# Changes to a minibinder against a CHRD domain-containing protein

The target was a CHRD domain-containing protein from Alphaproteobacteria.

Target sequence: MSLPKLTTMAAAIAMLAAPAFAEQMMFTADLTPGAEVPPTDSSGSGSADVTVDTDAMTVSWTTTVEGLTGDPVAAHMHGPAEEGENAPPVIDMSDNLMEGSADITEEQIGQLQDGLLYVNVHTAQYPDGEVRGQLKAAE

Starting binder: VAAEASPATLEFFRMDNRIGKRYMPLINAAPKEERIDIIIAMYRELYENAPEMLDQDPDINKEQQLAFYESQIKDYEEKRRQLQ

Co-folded model of the target and the binder:
Amino acid sequence: MSLPKLTTMAAAIAMLAAPAFAEQMMFTADLTPGAEVPPTDSSGSGSADVTVDTDAMTVSWTTTVEGLTGDPVAAHMHGPAEEGENAPPVIDMSDNLMEGSADITEEQIGQLQDGLLYVNVHTAQYPDGEVRGQLKAAE
Amino acid sequence: VAAEASPATLEFFRMDNRIGKRYMPLINAAPKEERIDIIIAMYRELYENAPEMLDQDPDINKEQQLAFYESQIKDYEEKRRQLQ
Repeated sequence: MSLPKLTTMAAAIAMLAAPAFAEQMMFTADLTPGAEVPPTDSSGSGSADVTVDTDAMTVSWTTTVEGLTGDPVAAHMHGPAEEGENAPPVIDMSDNLMEGSADITEEQIGQLQDGLLYVNVHTAQYPDGEVRGQLKAAE
Repeated sequence: VAAEASPATLEFFRMDNRIGKRYMPLINAAPKEERIDIIIAMYRELYENAPEMLDQDPDINKEQQLAFYESQIKDYEEKRRQLQ
């Protein structure tokens, strides 16, 4: 009596398979009072994780904040600007700060890759921004 | 304990968000050479609409906020001059 021999190649294939084809680019920002222009005297901080889907031409985010002087009243991605410059808002996050998505342009994707977009969180005490951070490619 | 925003401050941010939401797609869709003028127009509209909202605001200083808008206009007018 012989037993059939089975190759375990299916397990290796499953372990080696990347997630199905997502055209995704990932960026992070550390949100600090010192990054504001001018810097704020806040004790707050935060982070943003941003994903671009180049097939859908969408940007999505998850954001955390803590230690702010009050609840966020607005939040945006701004650009193009380097650290030390202010720029207009270009992507609205205000209704969905913690987790949301929006359309993005090819030019804005290039600005993200060049580190020229930043996240800014506004509070009543800091109407022009309490904490800010440039979005940088995730390592 | 974080302080809640006053009703006046919330109305200011409603005005700010309304104007910003109108201008963002205009800026994003415009050719690069036209964007500076659209950005300046946005800050001028904010400058024109903010005093009424901020006159009754206990928290946001009107003069400081108007000076911020003026500084943005000045910075973008300088950028426009540098591109010409």

Every structure and outcome here was computed, and none was measured at the bench.

## I60V

The binder's loop residue I60 rested against target P127. Shortened to valine, it ranked about level with the starting design, which remained the incumbent. V60 still reached the proline, so the extra carbon seemed dispensable.

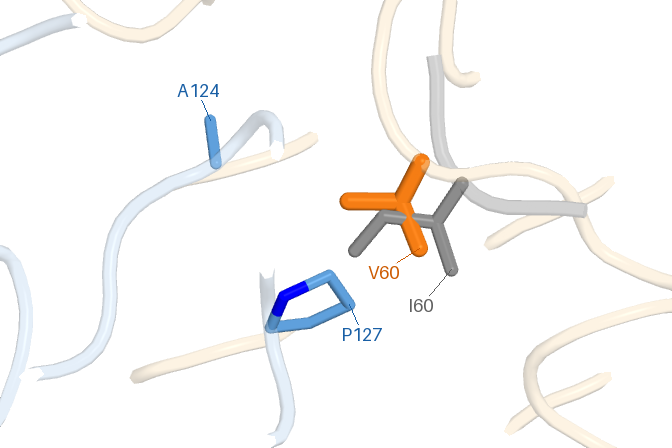
I60V near target A124 and P127, with the old side chain gray, the new one orange and target residues blue. Dashes in these pictures mark polar contacts in a single prediction; the text goes by what most predictions agree on, which may be fewer bonds.

## I39W

I39, in the binder's second helix, lay against target P88. The tryptophan mutant ranked far lower. W39 kept that contact, but its bulky rings may have fitted poorly there.

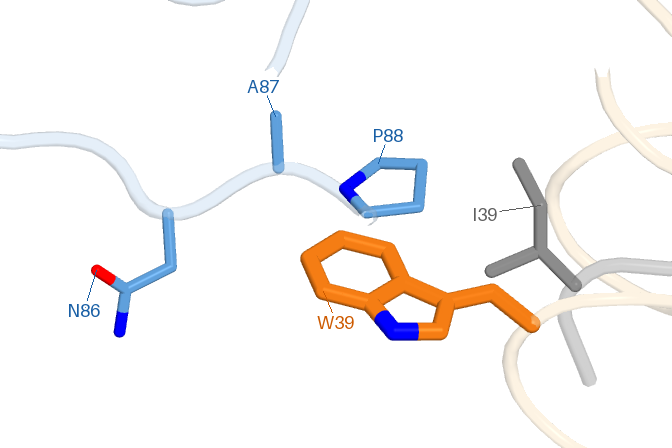
I39W beside target N86, A87 and P88.

## R35E

Binder R35, also in helix 2, formed a salt bridge with target E107. Glutamate here made a poorer predicted binder. E35 only grazed target P80, and binder F13 lost target T123. Replacing an attractive charge pair with two acids was the likely cost.

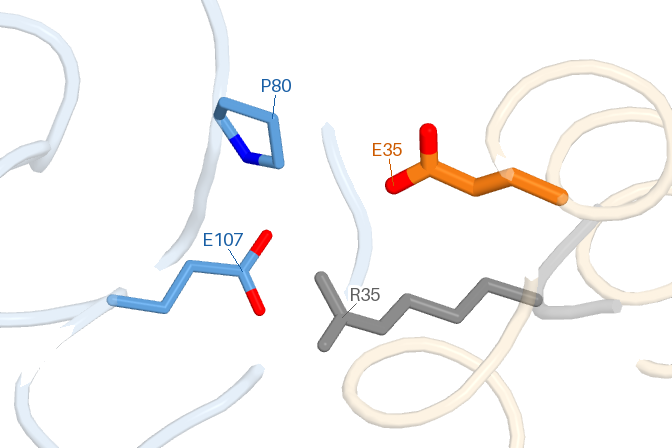
R35E with target P80 and E107.

## F13Y

F13, in the binder's first helix, nestled among target V73, A74, H122, T123 and P127. The tyrosine mutant ranked lower. Y13 hydrogen-bonded to the P127 backbone but packed only against V73 and P127, suggesting that the hydroxyl displaced the ring.

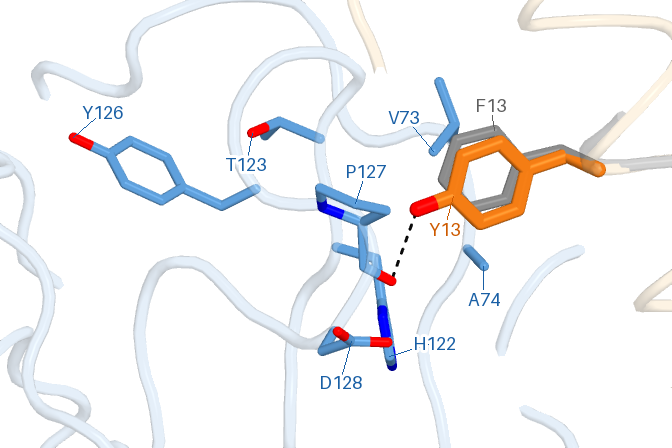
F13Y among target V73, A74, H122, T123 and P127.

## F13R and N28Q

These changes replaced binder F13 and, further along helix 1, N28, which hydrogen-bonded to target Q108 and the V90 backbone. The mutant was a much poorer predicted binder and could not be placed reliably. A charge in F13's largely nonpolar site was a plausible cause, though the changes were not separated.

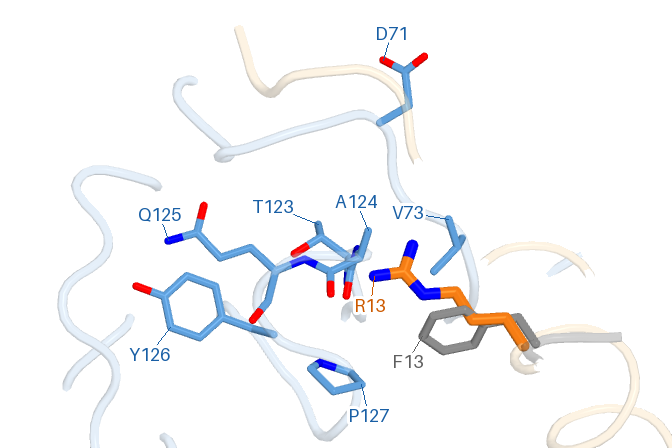
F13R near target V73, T123 and P127, with the mutant laid onto the earlier pose.

## N17R and F68Y

Binder N17, in helix 1, only brushed target V73, A74 and S94, while F68, in helix 3, leaned on target D128. The double mutant ranked higher and became the incumbent.

R17 formed salt bridges with target D92 and D95, and Y68 stayed against D128. Binder K21 lost its bridge to D95, K32 its bridge to E107, and M24 its contact with I91. Arginine's reach to both acids probably helped, but neither change was tested alone.

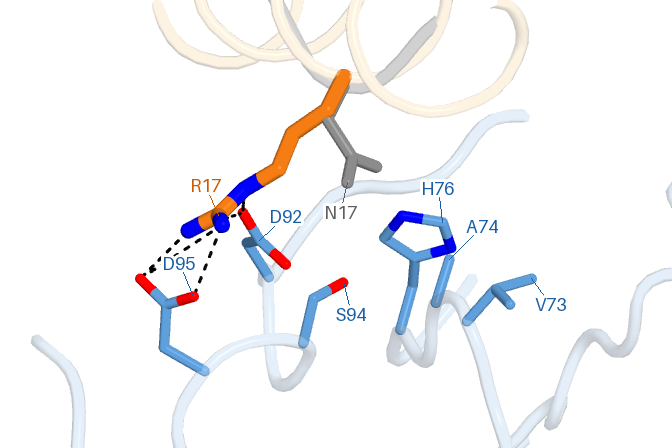
N17R near target D92, S94 and D95.

## F13I and Q72D

Binder F13 sat in the patch around target V73, and Q72, in helix 3, skimmed target N86. With isoleucine and aspartate there, the ranking hardly moved, and the incumbent stayed.

I13 touched V73 and A124, while D72 remained marginal. Binder F12 picked up P127, R17 gained A74 and M24 regained I91, perhaps offsetting the loss of the R17 bridge to D92 and the Y68 contact with D128.

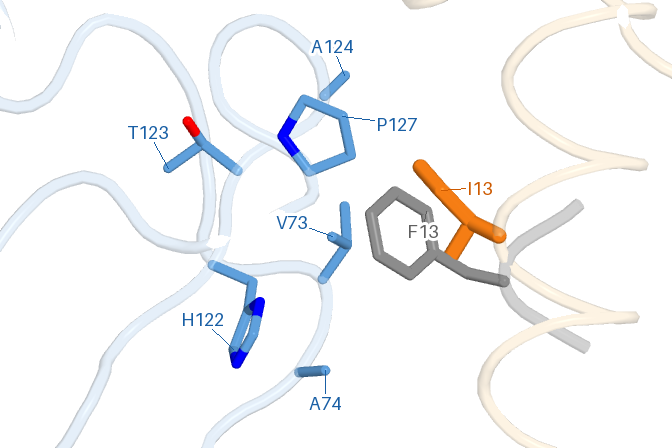
F13I among target V73, A74, A124 and P127.

## A2R and D59M

Two binder loop residues changed: A2, which lay on target G70, and D59, which scarcely reached target A124. The mutant was neither a better nor a poorer predicted binder and was set aside. R2 just brushed target D71, and M59 settled against A124, possibly an even trade.

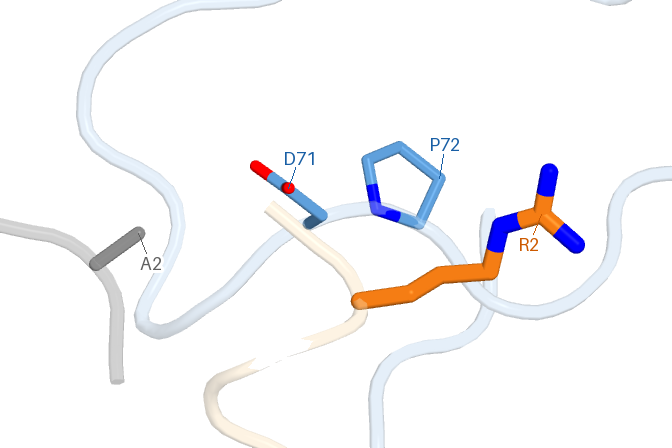
A2R near target D71 and P72, with the old binder laid onto the new pose.

## T9Y

Binder T9, early in helix 1, touched target A124. Tyrosine there ranked far below the incumbent. No dependable pose emerged, perhaps because the ring needed more room than threonine had occupied.

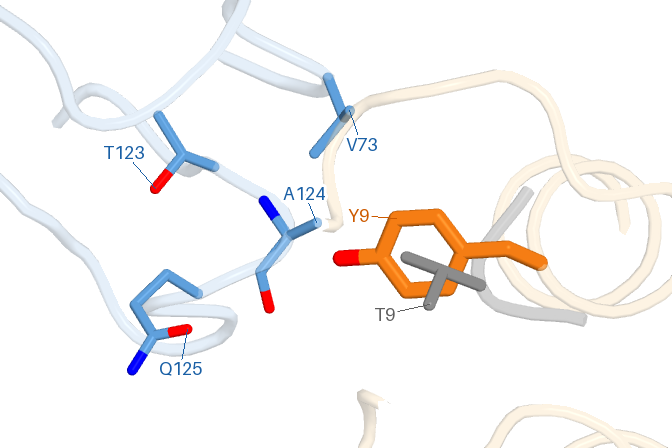
T9Y near target V73, T123, A124 and Q125.

## F13Y alongside R17 and Y68

Binder F13, still against target V73, A74, H122, T123 and P127, was changed to tyrosine in the current incumbent. This gave a much poorer predicted binder. Y13 hydrogen-bonded to the T123 backbone but no longer packed on A74 or T123, and binder I27 lost target P88. Again, a new hydrogen bond apparently failed to repay disturbed packing.

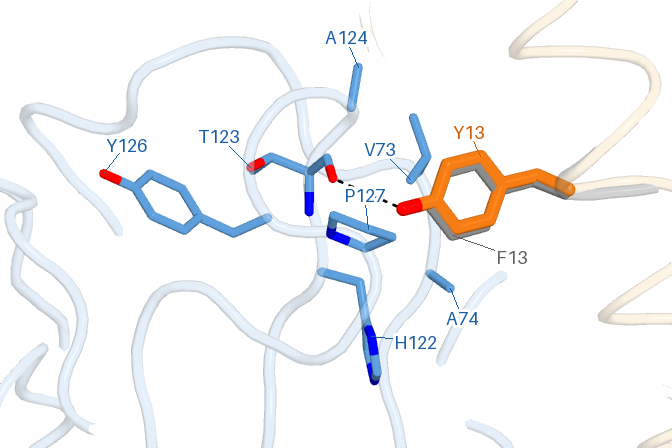
F13Y among target V73, H122, T123 and P127.

## N28Q

Binder N28, hydrogen-bonded to target Q108 and the V90 backbone, was lengthened to glutamine on its own. The mutant ranked higher and took over as the incumbent.

Q28 kept only the Q108 bond. Binder M24 exchanged D92 for I91, K32 recovered its bridge to E107 and M42 gained P88, although F13 lost T123. The longer amide may have let the helices settle more favorably. This result also pointed to F13R as the problem in the earlier pair.

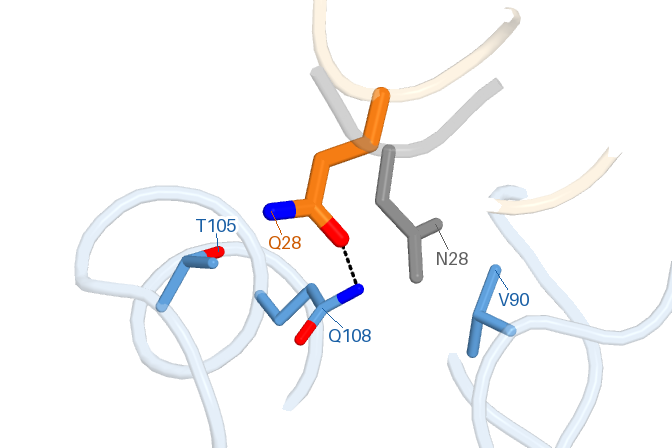
N28Q near target V90, T105 and Q108.

## A2Q and Q28L

Binder A2 rested on target G70, and Q28 hydrogen-bonded to target Q108. Changed together, they ranked far lower. The binder adopted another pose, with Q2 faintly touching target V90 and D92, and L28 grazing target P39. Leucine could not make the hydrogen bond, a possible cause that this pair did not isolate.

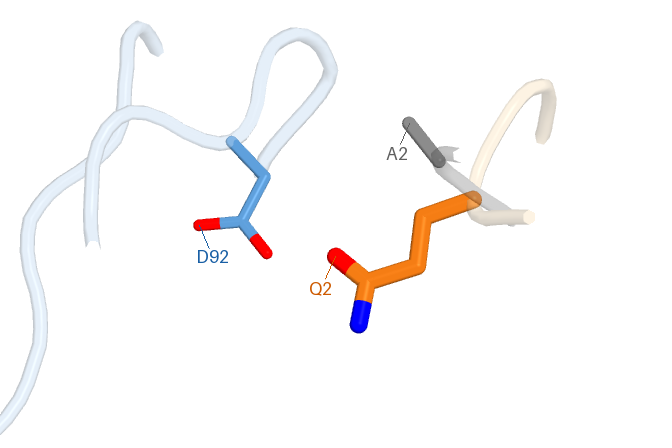
A2Q near target D92, with the old binder laid onto the new pose.

## A2P

Proline replaced binder A2, the loop contact with target G70. The mutant ranked much like the incumbent, which was retained. P2 covered both G70 and D71, and binder D59 gained A124, while M42 lost P88 and Q72 lost a hydrogen bond to N86. Position 2 appeared permissive.

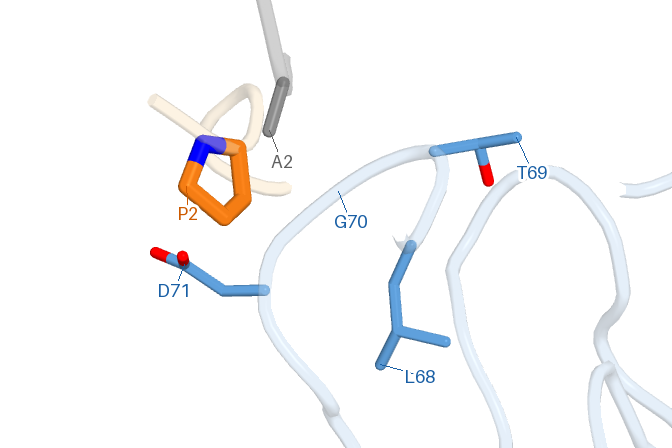
A2P beside target T69, G70 and D71.

## I60L

Binder I60, against target P127, became its isomer leucine. The result was a far poorer predicted binder. L60 still met P127, binder F13 regained T123 and M42 lost P88, which hardly explained so large a drop. The loop may have needed the branch near the backbone that isoleucine and valine share.

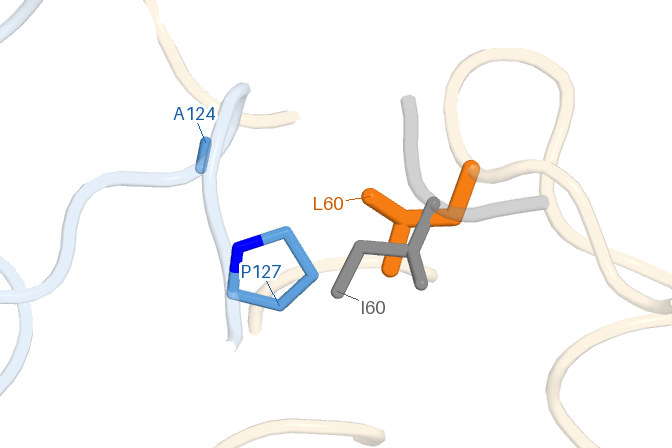
I60L near target A124 and P127.

## A3G and I60V

Binder loop residue A3 lightly touched target T69, G70 and D71, and I60 lay on P127. This pair ranked below the incumbent. G3 and V60 kept those contacts, but binder M42 and Q72 lost target P88 and N86, respectively. Since I60V had been neutral in the starting design, glycine's flexibility was a suspect, though an unproven one.

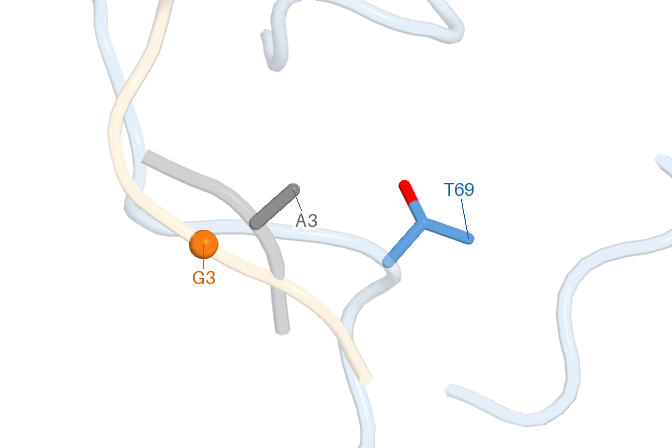
A3G beside target T69.

## G20N

Binder G20, in helix 1, had no consistent contact with the target. Asparagine made it a better predicted binder, and this mutant became the incumbent. N20 packed against target P89, and binder D59 gained A124. The side chain probably filled a gap, and replacing glycine may also have steadied the helix.

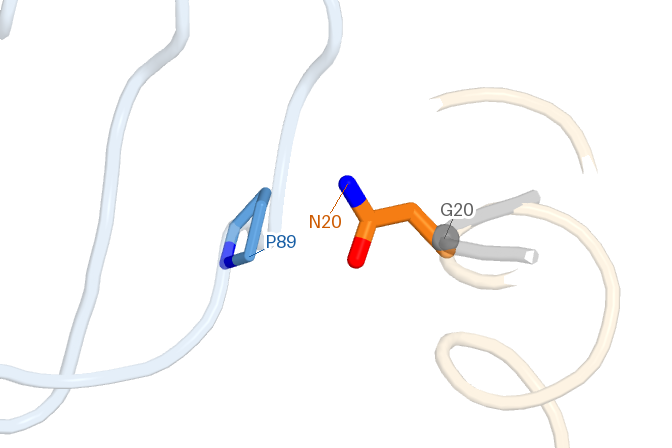
G20N beside target P89.

## The final design

The best design carried N17R, G20N, N28Q and F68Y. It ranked far higher than the start, with a confidently predicted interface.

Final binder: VAAEASPATLEFFRMDRRINKRYMPLIQAAPKEERIDIIIAMYRELYENAPEMLDQDPDINKEQQLAYYESQIKDYEEKRRQLQ

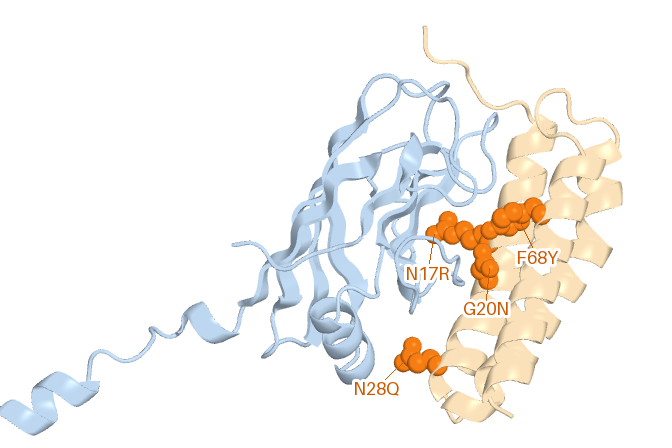
The final complex, with the target pale blue, the binder pale orange and side chains that differ from the start as orange spheres.

## What the target wanted

The predictions favored a hydrophobic side chain at binder position 13, facing target V73: phenylalanine, or isoleucine when tested with Q72D. Binder N20, M24, I27, I39 and M42 covered the target stretch from P88 to I91, while T9 and I60 met A124 and P127. Modest size suited positions 9 and 39, and position 60 suited isoleucine or, in the starting design, valine.

Around this packing, the predictions favored arginines at binder positions 17 and 35, opposite target D92, D95 and E107. Glutamine did best at 28, although its Q108 bond was not evident in the final model. In helix 3, Q65 and Y68 met target D128, and Q72 and Y76 hydrogen-bonded to N86.

The predictions argued against tyrosine at binder position 9 or 13, tryptophan at 39, glutamate at 35 and leucine at 60. R13, L28 and G3 also looked unfavorable, but each was tested only as part of a pair.